A binder for this site had to cover hydrophobic side chains on a set of strands while also accommodating the polar groups and exposed backbone of the adjoining loops. The target was the ligase-associated DNA damage response endonuclease PdeM from Abyssibacter, and the binder was an 88-residue minibinder. All structures and binding effects described here were computed, not measured.

Target sequence: MNVVQVTPPEGLSLTLGGEKLWLLPERALWWPAQQAVVVADVHLGKDAVFRRQGLAIPKGGAGSDLARLTQLIRRHDAARLLVLGDWLHAAPRASEDWTPELLAWRDTHADLEFSWVVGNHDRRIETLAVQLNAHCLEEARSLNGLALCHEPPERLDRPSLCGHWHPVLRLQTGARTRQRLPAFWLAGHRLVLPAFGSLTGGHPIQGAPTDRTWVTDGTTVFEWPPSPRSKR

Starting binder: MPDWDLDDDGDDDDGLDYEEFREFLAEQFERNRGLMRSLDAIAFFVYLMAVYAGSREARRFAREILDEVPKAKSVEEMLAYMRRLLSR

Co-folded model of the target and the binder:
Amino acid sequence: MNVVQVTPPEGLSLTLGGEKLWLLPERALWWPAQQAVVVADVHLGKDAVFRRQGLAIPKGGAGSDLARLTQLIRRHDAARLLVLGDWLHAAPRASEDWTPELLAWRDTHADLEFSWVVGNHDRRIETLAVQLNAHCLEEARSLNGLALCHEPPERLDRPSLCGHWHPVLRLQTGARTRQRLPAFWLAGHRLVLPAFGSLTGGHPIQGAPTDRTWVTDGTTVFEWPPSPRSKR
Amino acid sequence: MPDWDLDDDGDDDDGLDYEEFREFLAEQFERNRGLMRSLDAIAFFVYLMAVYAGSREARRFAREILDEVPKAKSVEEMLAYMRRLLSR
């Protein structure tokens, strides 16, 4: 097996269902065997929806998230982008400029295989998938023994990559203060990715004691809580 | 962004005392050296260890380290500083 890929500088490796994955600080996975960057819940256009509702949100959110994706794709020399649902936040309007940005971005990565796990039927998604030259995958589509899901399955015994829940870990940073960090959440064989999108909030993890979590601040990934002290 | 702002106005004395935190941090530092490839990653690591330790003493010790991060000229210099500090 000729593996040219270098270990990501700040990522952590995890073996799931026999597949080696790298948990990346940018709230993404690197999956070397598939030459794939994996993300969930990008929610492109969320800033535009807030502006439709009268909120004073600066433009450029979609462009920033696309630039983050480009950085990951180029750093890892990725051949594939796998999106675990919620690529878009809402259907674009003609007056909004993030759709031309998305299409221009896709042209920049014309050789990239773009796969998109889509949930139930949504004809708006089907049309855009054609425009993006995307491969639409059914929920729980198996690839190399990992189920690719948008919504986390209830079963924990099937290796799976999922999104949808936007996991965060709530850390107590003082007597009356807390901070939330995006987190990867492993329960049994089910790995839930943090949301990739910049404007996406999160839901605190309420998992079992046997679950594993990793937090990121964008610079590195750290398993939380730290391992107990060794008695050696 | 105030990732490195440790709240030390608390009344939480249930955490690791000074020597317990130093030993804990030294052990965790050695286990996680491969993750500390930038000054920002080192700062994040120290911050997380102080949050886990949960005591005013741990936060004060961590603040001392975090104050040195902007002064460091390289990751290697900062790692050497930490080794010296933690080997006492």

Binder helices 1 and 2 supplied most of the initial contacts. Each design was built from and compared with the reference, meaning the best design so far, initially the starting binder.

## Design 1

With F to N at position 24 and R to F at position 59, the design ranked below the reference for predicted binding. In helix 1, F24 had rested against target P226 and R229, whereas N24 kept only R229. In helix 3, F59 reached target T173, where arginine had made no lasting contact. Binder W4, F44 and Y47 also gained contacts, but losing the ring against proline may have outweighed these.

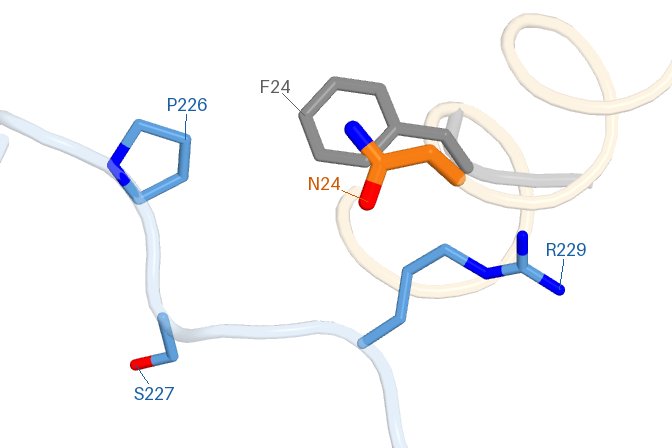
F to N at position 24 near target P226, S227 and R229, with the old side chain gray, the new one orange and target residues blue. Dashes in these pictures mark polar contacts in a single prediction; the description keeps to bonds found in a majority of the models.

## Design 2

With N to I at position 32 and R to I at position 37, engagement was predicted to be severely impaired. No reliable complex emerged. Binder N32 had lain against target F222, and loop residue R37 had hydrogen-bonded to the backbone of target P8 and P9. Isoleucine's side chain cannot form such bonds, though either mutation could have been responsible.

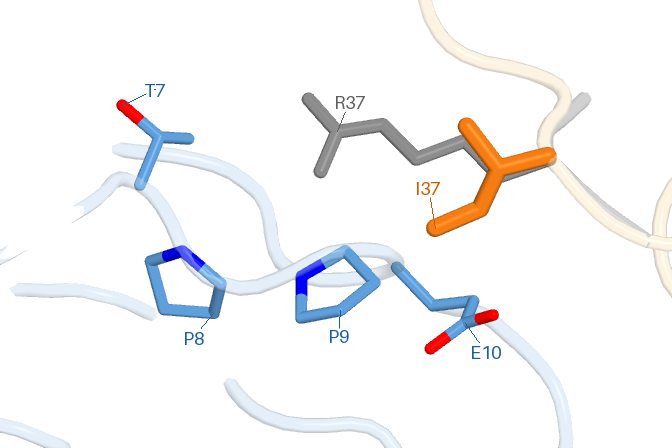
R to I at position 37, overlaid on the reference pose, near target P8, P9 and E10.

## Design 3

Changing D to R at position 3, G to D at position 10, Q to F at position 28 and L to Q at position 48 seemed to hurt modelled binding badly. The binder could not be placed with confidence. Its loop positions 3 and 10 had made little or no contact. However, F28 removed a hydrogen bond to the target's S227 backbone, and Q48 put an amide where helix 2 had met target F222 and W224. Both were plausible costs.

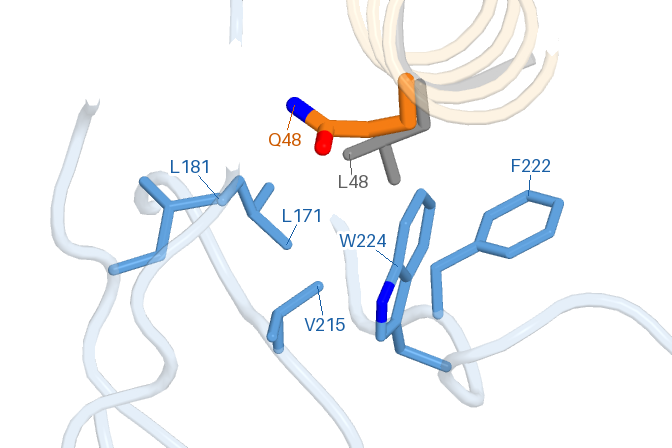
L to Q at position 48, overlaid on the reference pose, near target V215, F222 and W224.

## Design 4

The design carrying D to V at position 7, G to A at position 10, L to I at position 35 and M to P at position 49 was expected to bind far less avidly than the reference. Its placement was uncertain. Binder L35 had touched target L12 and F222, and M49 had touched F222 and P226, while the two loop positions were peripheral. Proline may have disrupted helix 2, but its effect was not isolated.

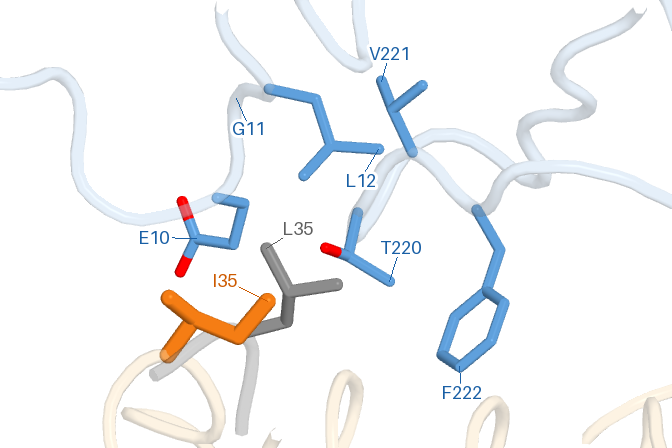
L to I at position 35, overlaid on the reference pose, near target L12, T220 and F222.

## Design 5

For D to E at position 40, F to L at position 44, M to F at position 49 and Y to H at position 52, predicted binding moved sharply downward. No dependable binding mode remained. All four lay on helix 2, where F44 had covered target L181, T216, D217 and T220, and Y52 had covered W224, P225 and P226. Shrinking both side chains while enlarging residue 49 probably spoiled the fit.

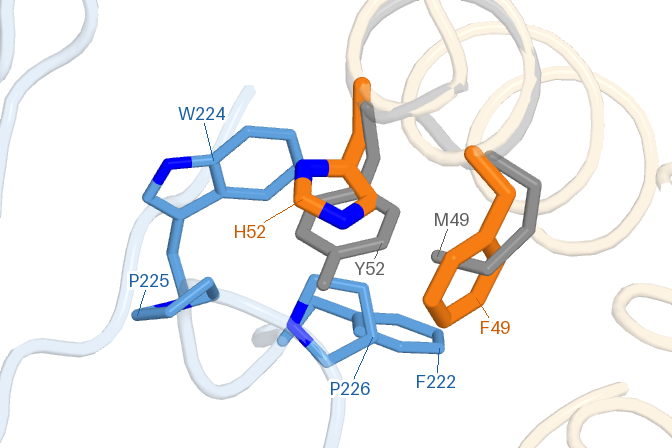
Y to H at position 52 and M to F at position 49, overlaid on the reference pose, near target F222, W224 and P226.

## Design 6

With R to I at position 31 and M to L at position 49, the design ranked far below the reference for predicted binding. The model settled on no clear arrangement. Binder R31 had only grazed target S227, P228 and S230. Branched leucine may have fitted between target F222 and P226 less well than flexible methionine, but the contacts did not readily explain so large a drop.

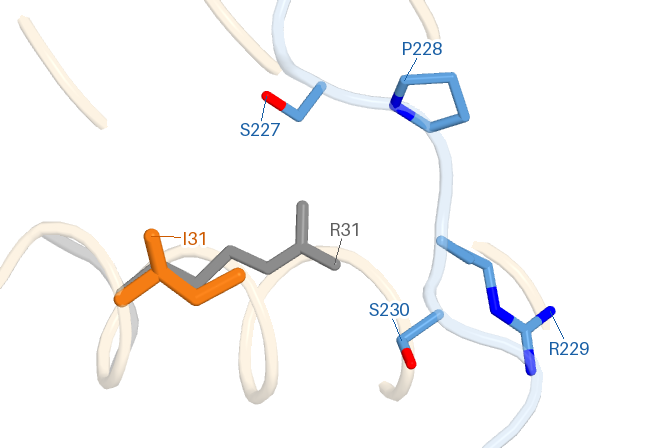
R to I at position 31, overlaid on the reference pose, near target S227, P228 and S230.

## Design 7

With D to E at position 7, E to F at position 27, Y to Q at position 47 and L to Y at position 48, engagement was predicted to be greatly impaired. The complex was poorly defined. Binder positions 7 and 27 had contributed little contact. Y47, which had hydrogen-bonded to target Q179, lost its ring, and the bulkier Y48 may have crowded target F222 and W224.

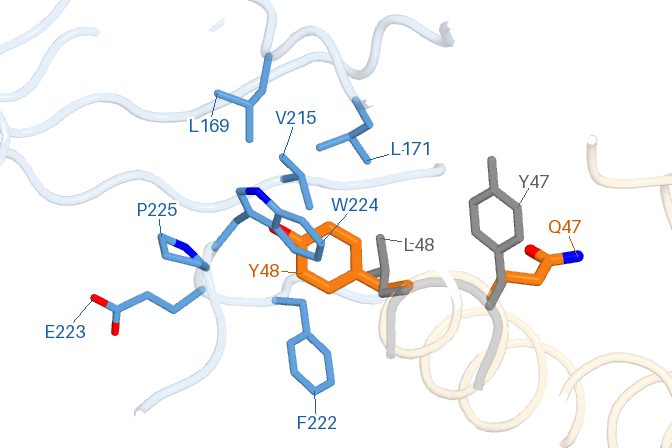
L to Y at position 48 and Y to Q at position 47, overlaid on the reference pose, near target L171, F222 and W224.

## Design 8

Changing L to M at position 16 and Y to F at position 47 seemed to help modelled binding. Binder loop residue 16 made no lasting contact in either form. Without its hydroxyl, residue 47 gave up the bond to target Q179 and leaned on T173, while binder W4 settled against target Q179, L181 and D217. This added packing may have outweighed the lost hydrogen bonds, which included that from binder R37 to target P8. Both mutations were carried into the new reference.

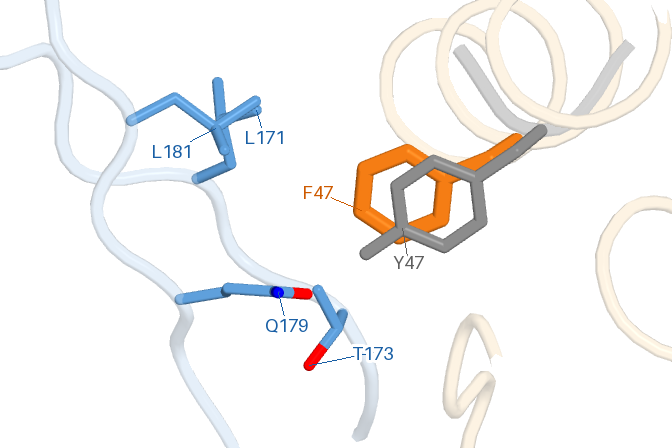
Y to F at position 47 near target L171, T173, Q179 and L181.

## Design 9

The design carrying N to L at position 32 and F to R at position 44 was expected to bind much less avidly than the reference. No trustworthy complex was obtained. Binder N32 had adjoined target F222, and F44 had occupied a patch including target L181 and V215. Burying a charge there was probably costly despite nearby target D217, although L32 could also have contributed.

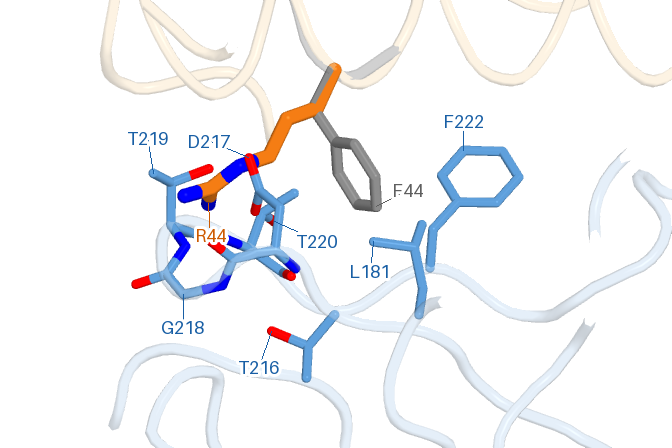
F to R at position 44, overlaid on the reference pose, near target L181, D217 and T220.

## Design 10

For D to P at position 40, R to F at position 59, P to K at position 70 and R to Q at position 88, predicted binding moved upward. Binder P40 kept the contact with target T219, near the start of helix 2, where proline is often tolerated. Residue 59 shifted from target G174 to T173, positions 70 and 88 had no lasting contacts, and binder M49 lost target F222. F59 had also appeared in design 1, so it did not guarantee a gain. All four mutations entered the reference.

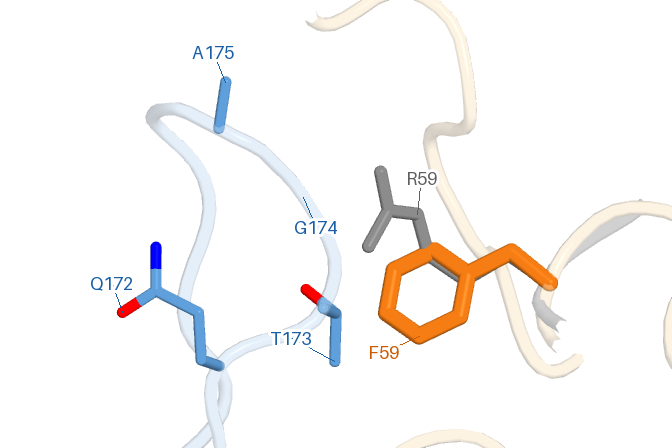
R to F at position 59 near target T173, G174 and A175.

## Design 11

With L to N at position 6, E to Q at position 27, F to L at position 47 and Y to L at position 52, the design ranked far below the reference for predicted binding. Its docking was unresolved. Binder L6 and E27 had only brushed the target, but F47 had covered target L171 and T173, and Y52 the stretch from W224 to P226. Leucines probably could not replace those broad aromatic faces.

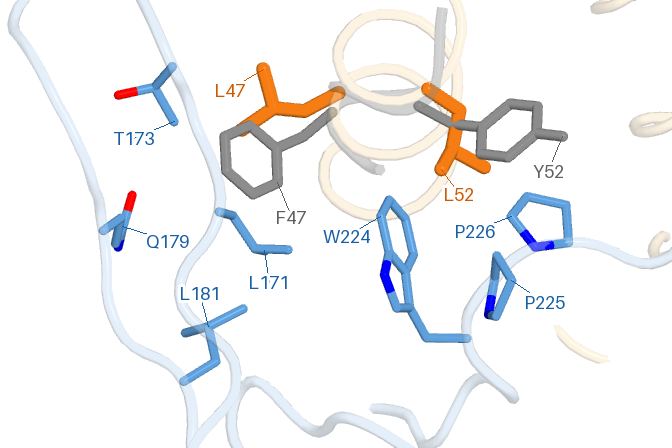
Y to L at position 52 and F to L at position 47, overlaid on the reference pose, near target L171, T173 and W224.

## Design 12

With Y to L at position 18 and V to P at position 75, engagement was predicted to be impaired. Neither binder position, in helices 1 and 4 respectively, held a contact with the target before or after. The interface therefore offered no explanation, though the binder's own fold may have suffered.

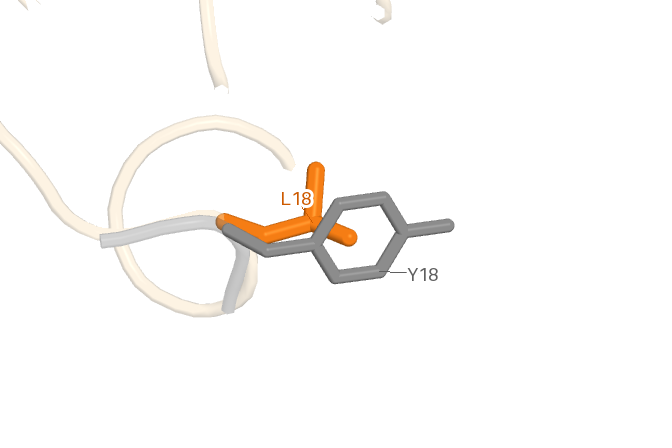
Y to L at position 18, with no target residue close enough to be drawn.

## Design 13

Changing L to Y at position 35, F to L at position 44, F to M at position 47 and V to S at position 51 seemed to hurt modelled binding severely. No convincing pose was found. Binder Y35 added bulk beside target L12 and F222, two rings disappeared from helix 2, and polar S51 replaced a valine that had met target L171 and W224. The loss of hydrophobic coverage was a likely cause.

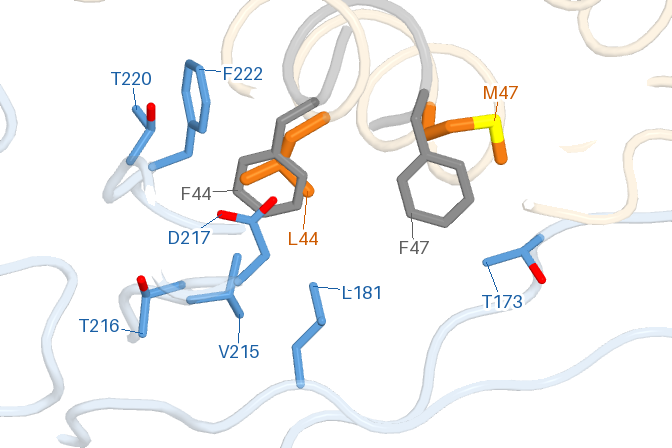
F to L at position 44 and F to M at position 47 near target T173, L181, V215 and F222.

## Design 14

The design carrying L to V at position 6 and F to M at position 24 was expected to bind less avidly than the reference. Binder residue 6 lost its faint touch on target T173, and residue 24 lost P226. Binder W4 also left target Q179, L181 and D217, although R37 regained its bond to the target's P8 backbone. As in design 1, the result suggested that a ring at position 24 was useful.

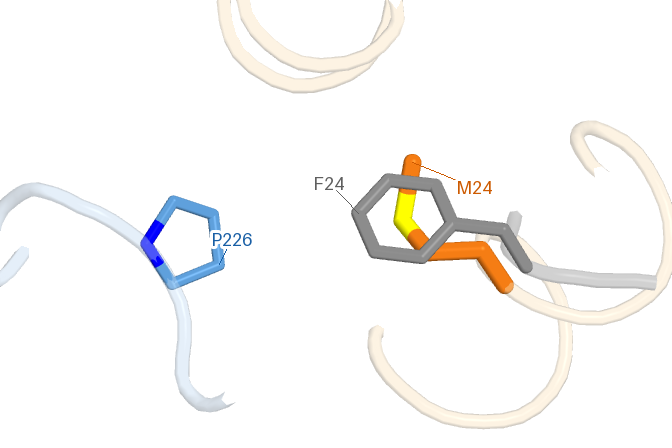
F to M at position 24 near target P226.

## Design 15

For E to D at position 27, L to Q at position 35, A to S at position 41 and E to D at position 76, predicted binding moved upward. Binder Q35 retained leucine's contacts with target L12 and F222, and added hydrogen bonds to T220 and the backbone of E10, G11 and V221. Binder D27 came against target R229, S41 stayed on T220, R37 gained E10, and D76 made no lasting contact. The Q35 network was the likeliest benefit, though it was not tested alone. All four mutations were kept.

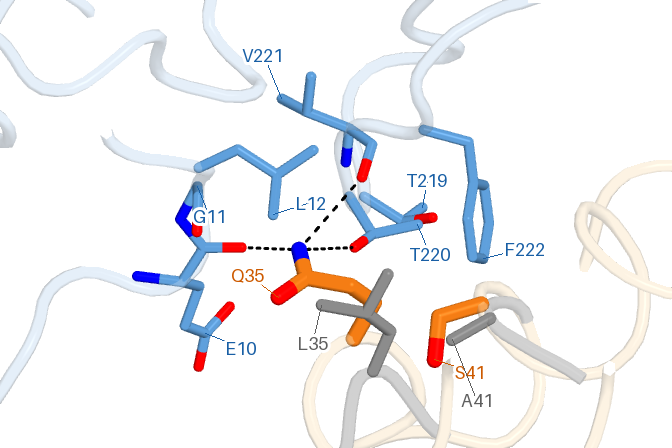
L to Q at position 35 and A to S at position 41 near target E10, G11, T220, V221 and F222.

## What the predictions favor

Design 15 was the best overall, combining the mutations of designs 8, 10 and 15. It had a confidently modelled interface and ranked far above the starting binder for predicted binding.

Final binder: MPDWDLDDDGDDDDGMDYEEFREFLADQFERNRGQMRSLPSIAFFVFLMAVYAGSREAFRFAREILDEVKKAKSVDEMLAYMRRLLSQ

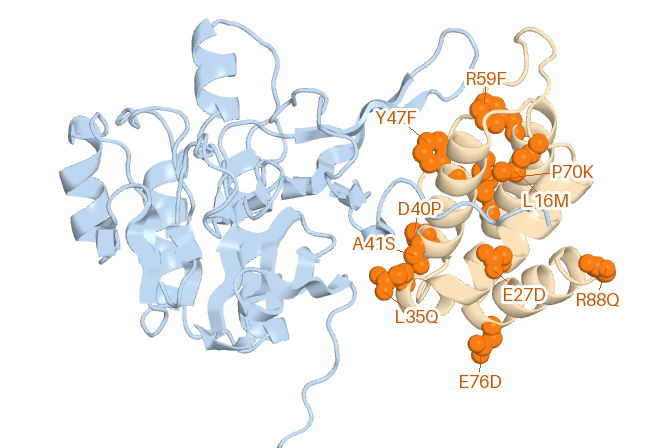
The final complex, with the target pale blue, the binder pale orange and side chains that differ from the start as orange spheres.

Because mutations came in groups, preferences at single positions remained inferences. The predictions favored a hydrophobic face on binder helix 2: F44 over target L181, V215 and F222, F47 against T173, L48 and V51 beside W224, M49 against P226, and Y52 along W224 to P226. Binder F24 added a ring against target P226, and W4 covered Q179, L181 and D217.

Around this core, they favored polar side chains with nearby partners: binder Q35 bonding to the target backbone at E10, G11 and V221, Q28 to that of S227, and D27 lying beside R229. Binder N32 against target F222 was best left alone. The changes to avoid were removing the interface's aromatic rings, putting charged or polar groups at binder positions 44, 48 or 51, enlarging L48 and replacing M49.